# A nanobody on the helical face of a nucleotidyl transferase domain

A tyrosine stands out on this binding site, offering a broad aromatic ring among helices that carry both hydrophobic and charged side chains. The target is a polymerase nucleotidyl transferase domain-containing protein from Bacteroidota, possibly just one domain of it, and the binder is a nanobody. Every structure and outcome here comes from a computer model, and no binding has been measured.

Target sequence: MKTISKNITGNKLLMKIKSLVKTLTPDATLILYGSYARGDNRPDSDIDLLILLNKQKITMNEEHIIKYPLYDLAIETGQIISALVLPKDKWEQKHSITPFYENIQNEGIIL

Starting nanobody: DVQLVESGGGLVQPGGSLRLSCAASESTIRFRTMAWYRQGPGEQRELVAVITSPGDAGYADSVKGRFTISRDNAKNMVYLLMSNLRPEDTAVYYCNRNGFDPWGQGTQVTVSS

Backbone model:
Amino acid sequence: MKTISKNITGNKLLMKIKSLVKTLTPDATLILYGSYARGDNRPDSDIDLLILLNKQKITMNEEHIIKYPLYDLAIETGQIISALVLPKDKWEQKHSITPFYENIQNEGIIL
Amino acid sequence: DVQLVESGGGLVQPGGSLRLSCAASESTIRFRTMAWYRQGPGEQRELVAVITSPGDAGYADSVKGRFTISRDNAKNMVYLLMSNLRPEDTAVYYCNRNGFDPWGQGTQVTVSS
């Protein structure tokens, strides 16, 4: 995992996303990945988020409570925000052998 | 910008109930996630309850089972029904669209014998 940089802390929308997710679920791990994490994003690039909840199973209600405020933010700013919400235990135990997990470990930034 | 007006606070005894209301100046809240927050003396503002546009509700652990968030989209209203109130619920209560609007004046809830 990369440490957060001045490019990221200077991005007002990313800091709003961090603040929003921290308010909605303080125990979660919020990870930026994709082009915004790499720094090669274009104007039309999605903001890609992985949100790891500290529980073994996530209900539809729990997922909606997190995603709907992000949808609202996307509408207000015109920025596409793509969020994947997973149980942290599942991420670390079942996903750890996948290429996606490796990409997150290499390029992901904890917000 | 939407202006949000909180009301319904007051002085109540422990174990009592209050219903807070959040009125929007425009109809835009009917399609947004809305939330109640509170800030006690010397504390940071904290999320209390959240309701999505289709009606999914979530609560802070400290209020689960005692508070109910609801919405009336026809009236552009969001409510917080607070039951079995405790002294630690004493705070100014605010409603807001996911924290991006300017904060209003709030409504004071004081739980004291």
């Amino acid at each position: 995992m990369k440490t957060i940089s001045k490019n990221i802390t200077g991005n007002k929308l990313l800091m709003k996303i961090k603040s929003l997710v921290k308010t909605l679920t303080p125990d979660a791990t919020l990870i930026l990945y994709g082009s915004y994490a790499r720094g090669d994003n274009r104007p039309d690039s999605d903001i890609d988020l992985l949100i790891l909840l500290n529980k073994q199973k996530i209900t539809m209600n729990e997922e909606h409570i997190i995603k709907y405020p992000l949808y609202d933010l996307a509408i207000e700013t015109g920025q596409i925000i793509s969020a994947l919400v997973l149980p942290k235990d599942k991420w670390e135990q079942k996903h750890s052998i996948t290429p996606f997990y490796e990409n997150i470990q290499n390029e992901g930034i904890i917000l | 910008d939407v202006q949000l007006v909180e009301s319904g606070g007051g002085l109540v005894q422990p174990g009592g109930s209050l219903r807070l209301s959040c009125a929007a100046s425009e109809s835009t809240i009917r399609f947004r996630t809305m939330a109640w927050y509170r800030q006690g003396p010397g504390e940071q503002r904290e999320l209390v309850a959240v309701i999505t546009s289709p009606g999914d509700a979530g609560y802070a652990d400290s209020v689960k089972g005692r508070f109910t968030i609801s919405r009336d989209n026809a009236k552009n209203m969001v409510y917080l029904l607070m039951s079995n109130l405790r002294p630690e619920d004493t705070a100014v209560y605010y409603c807001n669209r996911n924290g991006f609007d300017p904060w209003g004046q709030g409504t004071q809830v004081t739980v004291s014998s």

Residues are numbered sequentially along each chain, without an antibody numbering scheme. The tyrosine is target Y68, and the binder's CDR2 gathers around it: P54 rests against Y68, T52 against Y68 and I65, and V50 against I65. Binder D56 hydrogen-bonds to H64, and the backbone of A57 to N61.

In CDR1, R32 lies against target D72, while T33 contacts P69 and makes a backbone hydrogen bond to D72. Framework L47 covers target T23 and L24. In CDR3, R97 forms a salt bridge with target E76, and F100 meets K16 and L73.

Each design makes one replacement in the incumbent, the best binder so far, and is compared with it.

## 1. G to W at position 99

Replacing G with W in CDR3 makes predicted affinity rise sharply. Binder G99 has no consistent contact with the target, and W99 only grazes target S19 and T23. Meanwhile, binder R97 loses its salt bridge with E76, and binder D101 comes near that same acid.

These contacts do not explain such a large gain. The indole may offer useful hydrophobic surface, or giving up glycine may stiffen the loop. This design becomes the incumbent.

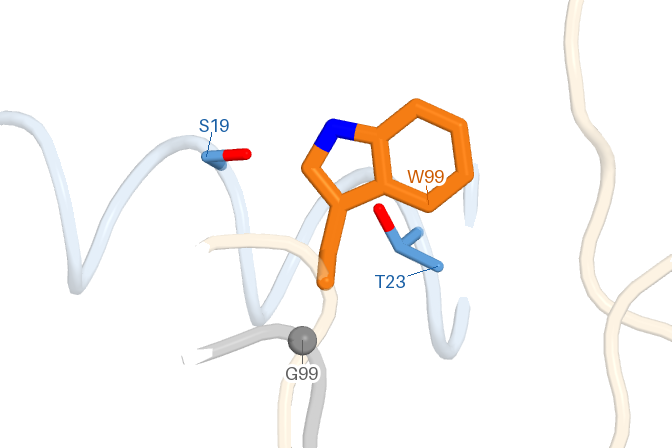
G to W at binder position 99, with the old residue in gray, the new side chain in orange and target S19 and T23 in blue. Throughout, dashed lines are the polar contacts of just the one model drawn; the text counts only contacts that most of the models share.

## 2. F to Y at position 100

With Y in place of F in CDR3, the design ranks worse. Binder F100 leans against target K16, whereas Y100 keeps no stable contact. The only chemical addition is a hydroxyl, which may be awkward to accommodate without a hydrogen-bond partner. F100 stays.

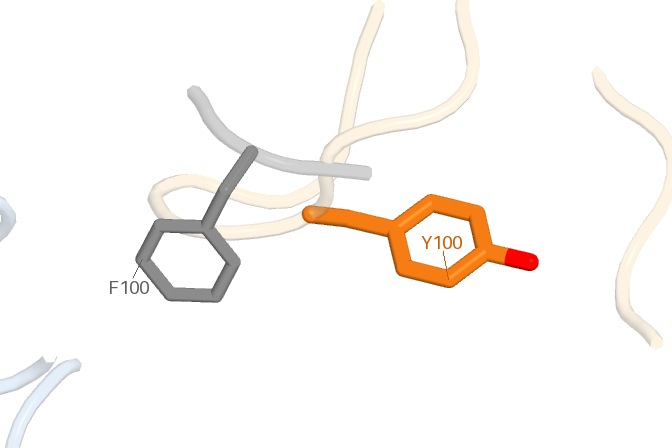
F to Y at position 100, with the old binder overlaid on the new pose and no target residue near enough to draw.

## 3. F to L at position 100

Changing the same F to L is predicted to weaken binding. Binder L100 keeps the contact with target K16 and adds L73, and W99 settles against target L20. However, binder R32 loses the salt bridge it makes with D72 in the incumbent. That loss may outweigh the added hydrophobic contact, and F100 is retained.

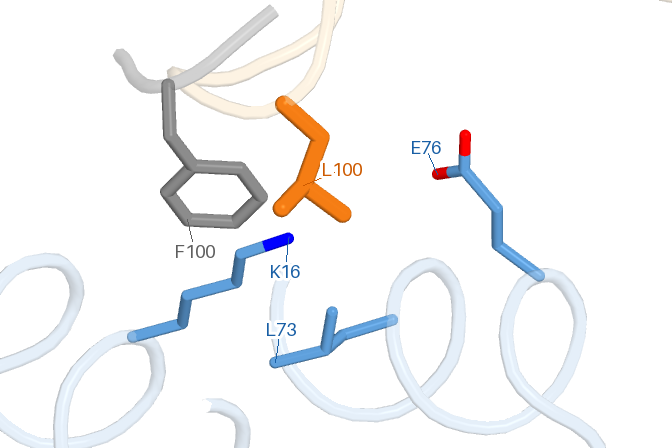
F to L at position 100 beside target K16, L73 and E76, with the old binder overlaid on the new pose.

## 4. N to K at position 98

Predicted affinity falls steeply when this CDR3 N becomes K. Binder N98 brushes target L20 and E76, but K98 finds no lasting partner, despite the nearby acid. The bridge from binder R32 to D72 breaks, and relief from having binder D101 near E76 does not compensate.

A charged amine is costly to shield from water, so lysine may be a poor match for this partly hydrophobic spot. The incumbent stands.

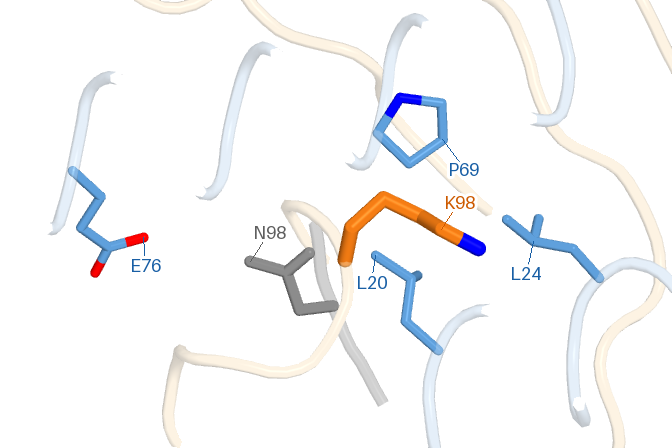
N to K at position 98, with target L20, L24, P69 and E76.

## 5. G to A at position 58

For G to A in CDR2, the predicted effect is negative. The new methyl turns a glancing contact with target I65 into a fuller one, and binder F100 gains contact with S19. Added contacts cannot account for the decline; perhaps the backbone needs glycine's freedom or close approach. G58 remains.

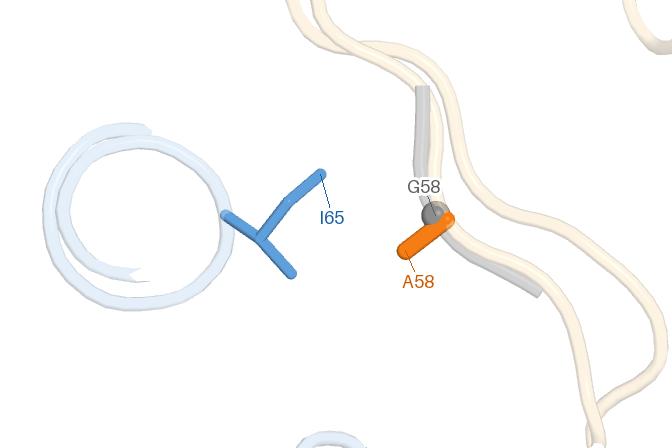
G to A at position 58, next to target I65.

## 6. V to Y at position 50

Putting Y in place of V in CDR2 ranks far worse. Binder V50 fits against target I65, but with Y50 the model cannot place the nanobody reliably, so there are no new contacts to interpret. The large ring plausibly overfills a space suited to a compact hydrophobic group. V50 is kept.

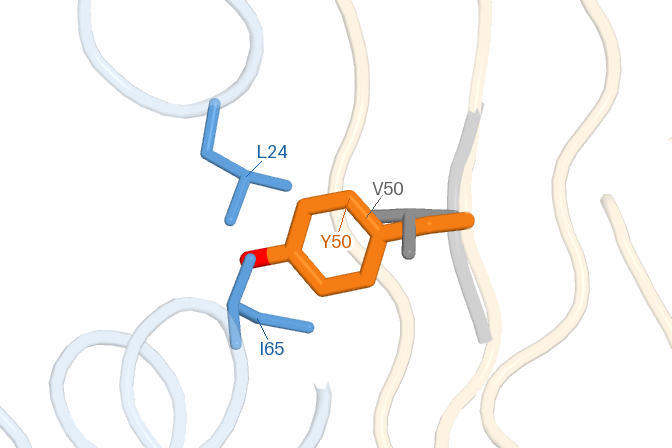
V to Y at position 50 near target L24 and I65, with the variant overlaid on the earlier pose.

## 7. A to N at position 57

Predicted affinity is essentially unchanged by A to N in CDR2. Both binder residues hydrogen-bond to target N61 through the backbone. That bond needs no particular side chain, which probably explains why a neutral amide is tolerated. The incumbent keeps A57.

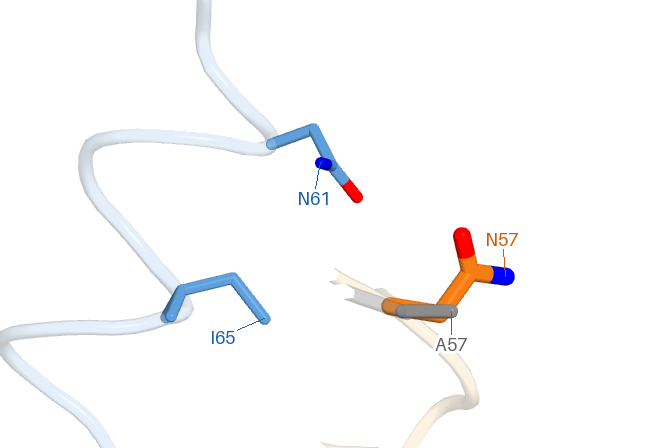
A to N at position 57, with target N61 and I65.

## 8. D to E at position 56

Lengthening D to E in CDR2 causes a large decrease in predicted affinity. Binder E56 preserves the contact and hydrogen bond with target H64 and also touches N61, while F100 gains L20. Its neighbor A57, though, loses the backbone bond to N61.

The extra methylene may let the acid reach H64 only by displacing the loop. D56 stays.

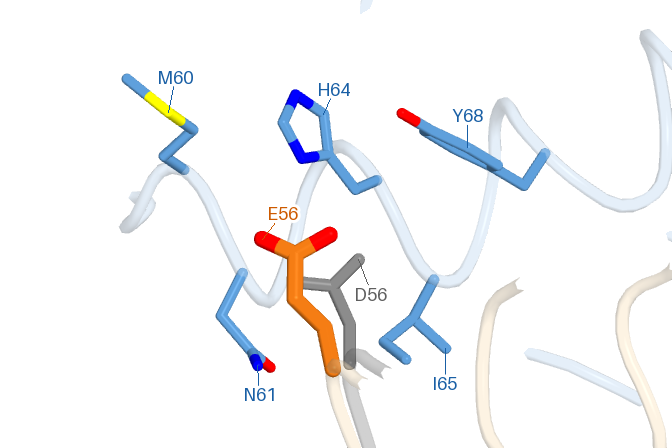
D to E at position 56, among target M60, N61, H64, I65 and Y68.

## 9. T to V at position 33

T to V in CDR1 is predicted to weaken binding considerably. Binder V33 retains the contact with target P69 and the backbone bond to D72, and adds Y68. Elsewhere, binder N98 gains a hydrogen bond to E76 and W99 presses against T23.

The gains leave the result unexplained. Valine has threonine's shape but lacks its hydroxyl, so a polar group may matter beside D72. T33 is retained.

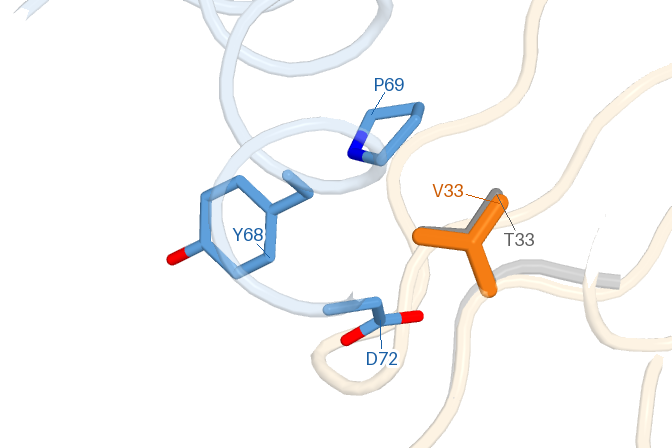
T to V at position 33, with target Y68, P69 and D72.

## 10. T to L at position 52

Exchanging T for L in CDR2 sends predicted affinity far down. Binder T52 nestles against target I65 and Y68, while the L52 design yields no trustworthy binding arrangement. Leucine may be too long for this space, though losing the hydroxyl could also matter. The incumbent is unchanged.

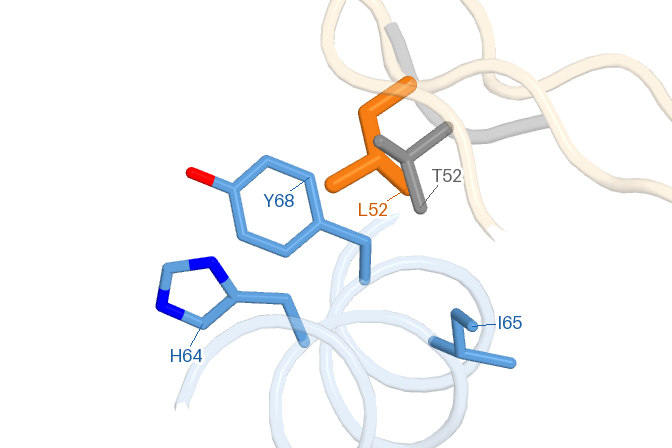
T to L at position 52, with target H64, I65 and Y68.

## 11. N to L at position 98

With N replaced by L in CDR3, predicted affinity increases. Binder L98 trades asparagine's faint contacts with target L20 and E76 for a firm one with P69, and the nanobody shifts on the target. Binder V50 moves from I65 to L24, R32 lies against E76 instead of D72, D56 gains N61, and T33 leaves P69.

A hydrophobic side chain suits proline's nonpolar ring, consistent with lysine's poor showing here, but the benefit may also come from the wider rearrangement. This design, carrying W99 and L98, becomes the incumbent.

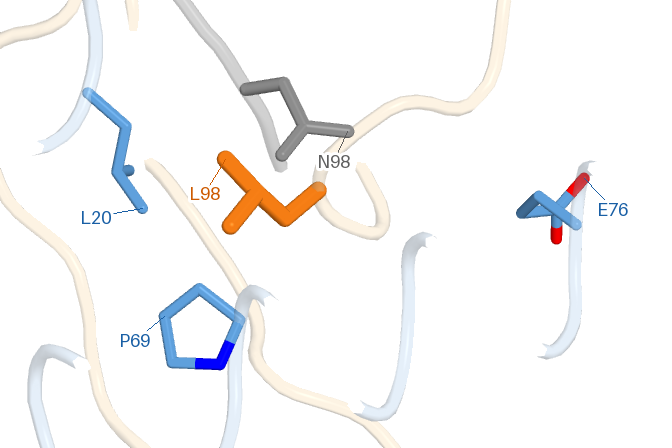
N to L at position 98, with target L20, P69 and E76.

## 12. A to D at position 57

The design with D in place of this CDR2 A ranks worse. The backbone bond to target N61 survives and binder V50 regains I65, but R32 loses both its salt bridge with D72 and its contact with E76.

Since asparagine is tolerated in the earlier background, charge is the likelier problem, perhaps because it sits next to the binder's own D56. A57 remains.

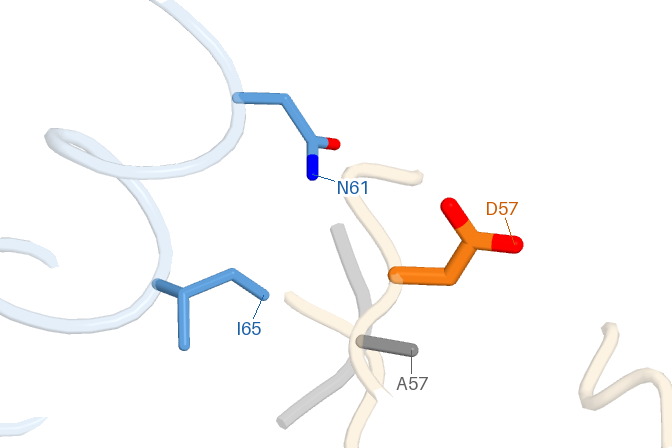
A to D at position 57, beside target N61 and I65.

## 13. P to S at position 54

Predicted affinity decreases when P becomes S in CDR2. Binder P54 lays its ring against target Y68, which S54 only skims. A small polar side chain probably leaves too much of that aromatic surface uncovered. P54 is kept.

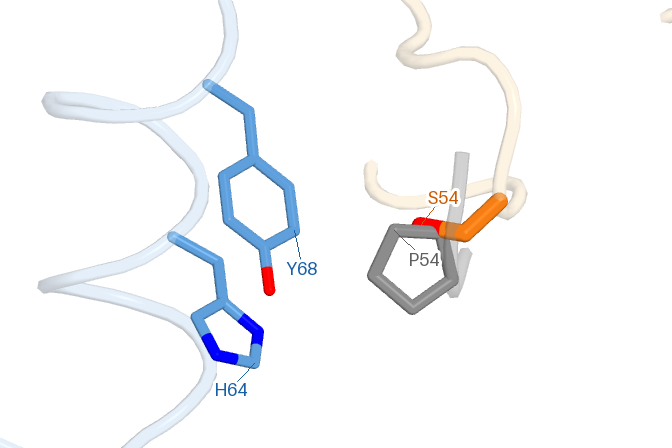
P to S at position 54, with target H64 and Y68.

## 14. T to S at position 33

Trimming T to S in CDR1 has a negative predicted effect. In the incumbent, binder T33 hydrogen-bonds to target D72 through both backbone and side chain, and S33 does the same. Binder R32 and L98 gain contact with D72, and F100 with L73. W99, however, loses its contact with D72 and its hydrogen bond to the backbone of P69.

Together with the valine result, this suggests that threonine's hydroxyl and methyl both matter, the methyl perhaps by holding the arrangement around W99. T33 stays.

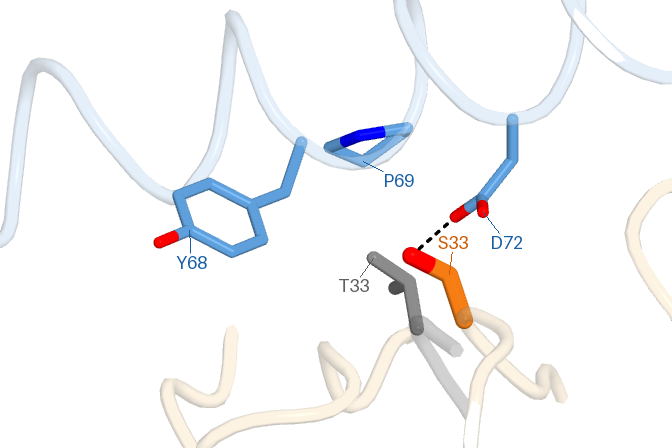
T to S at position 33, near target Y68, P69 and D72.

## 15. P to R at position 54

P to R in CDR2 ranks about level with the incumbent. Binder R54 maintains the contact with target Y68, as arginine's long chain and flat guanidinium are well able to do. Set beside serine, this suggests that covering the tyrosine matters more than proline's rigidity. With no gain, P54 remains.

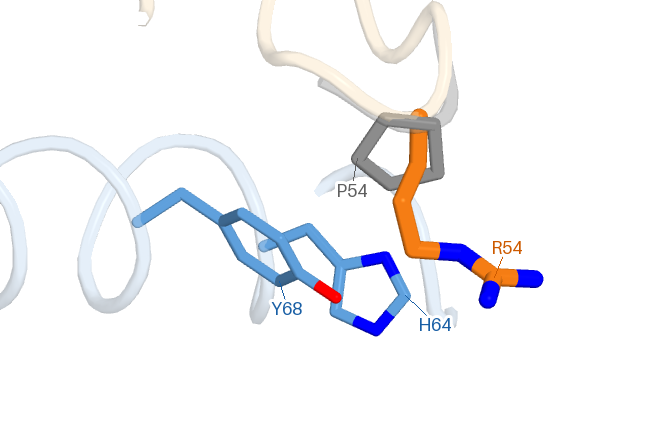
P to R at position 54, beside target H64 and Y68.

## 16. F to R at position 100

Replacing F with R in CDR3 leaves predicted affinity about where it is. In this incumbent, binder F100 only grazes target E76, and R100 makes no persistent contact. The position appears peripheral in the shifted pose, which could reconcile this tolerance with the earlier losses for Y and L. F100 is retained.

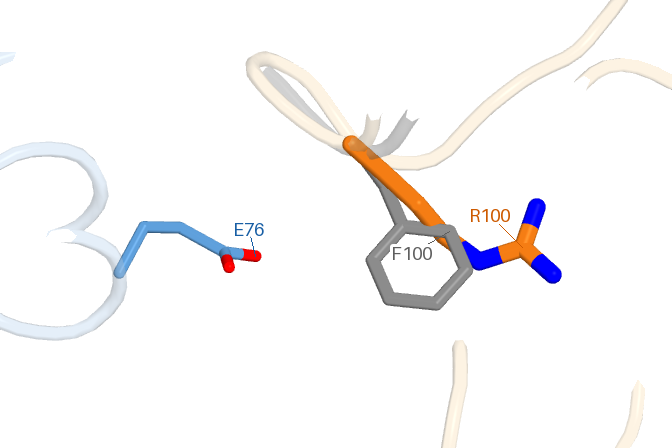
F to R at position 100, with target E76.

## 17. G to H at position 58

Predicted affinity falls with H in place of G in CDR2. Binder G58 lightly touches target L24 and I65, whereas H58 presses on I65. Binder R32 and T33 regain contact with D72 and P69, respectively, but L47 and V50 lose L24, and W99 loses its bond to the P69 backbone.

As with alanine, a side chain here may hold the binder away from its preferred seating. G58 stays.

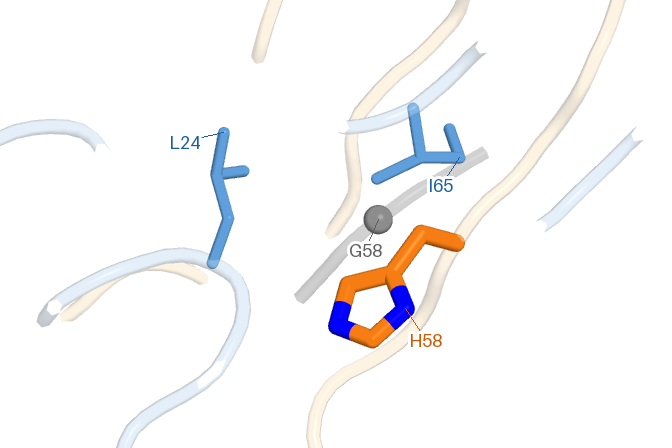
G to H at position 58, with target L24 and I65.

## What this target wants from a binder

The best design carries two replacements, G to W at position 99 and N to L at position 98. It ranks far better than the start, and its interface is modelled with confidence.

Final nanobody: DVQLVESGGGLVQPGGSLRLSCAASESTIRFRTMAWYRQGPGEQRELVAVITSPGDAGYADSVKGRFTISRDNAKNMVYLLMSNLRPEDTAVYYCNRLWFDPWGQGTQVTVSS

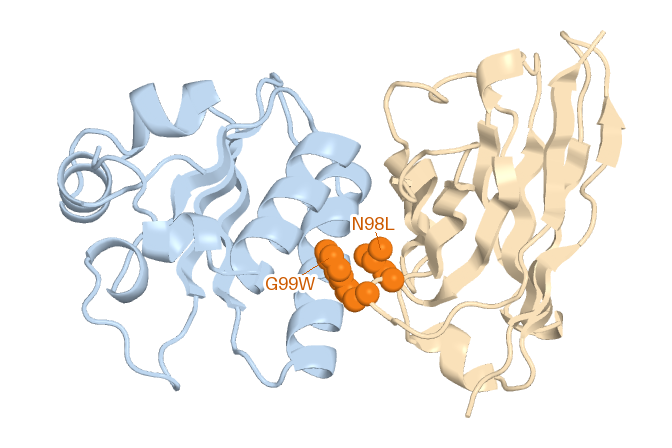
The final complex, with the target in pale blue, the binder in pale orange and the side chains that differ from the start as orange spheres.

The predictions favor hydrophobic side chains at binder positions 98 and 99. L98 covers target P69, while W99 now spans K16, L20, P69, D72 and L73 and hydrogen-bonds to the P69 backbone. Beside them, they favor threonine at 33, bonded twice to D72. R32 bridges to D72 and E76, and L47 and V50 cover L24, although positions 32 and 47 are not themselves varied.

In CDR2, the predictions favor a close fit: compact residues at 50 and 52, proline or arginine against Y68 at 54, the short aspartate at 56 for H64, a neutral residue at 57 with its backbone bonded to N61, and glycine at 58. Position 100 accepts phenylalanine or arginine in the final pose, though tyrosine and leucine fare worse in the earlier one.

They argue against extra bulk at 50, 52 or 58, a longer acid at 56, a negative charge at 57, lysine at 98, serine at 54, and valine or serine at 33. Several of these replacements add contacts and still lower predicted affinity, so a new contact is best weighed against what it displaces elsewhere in the interface.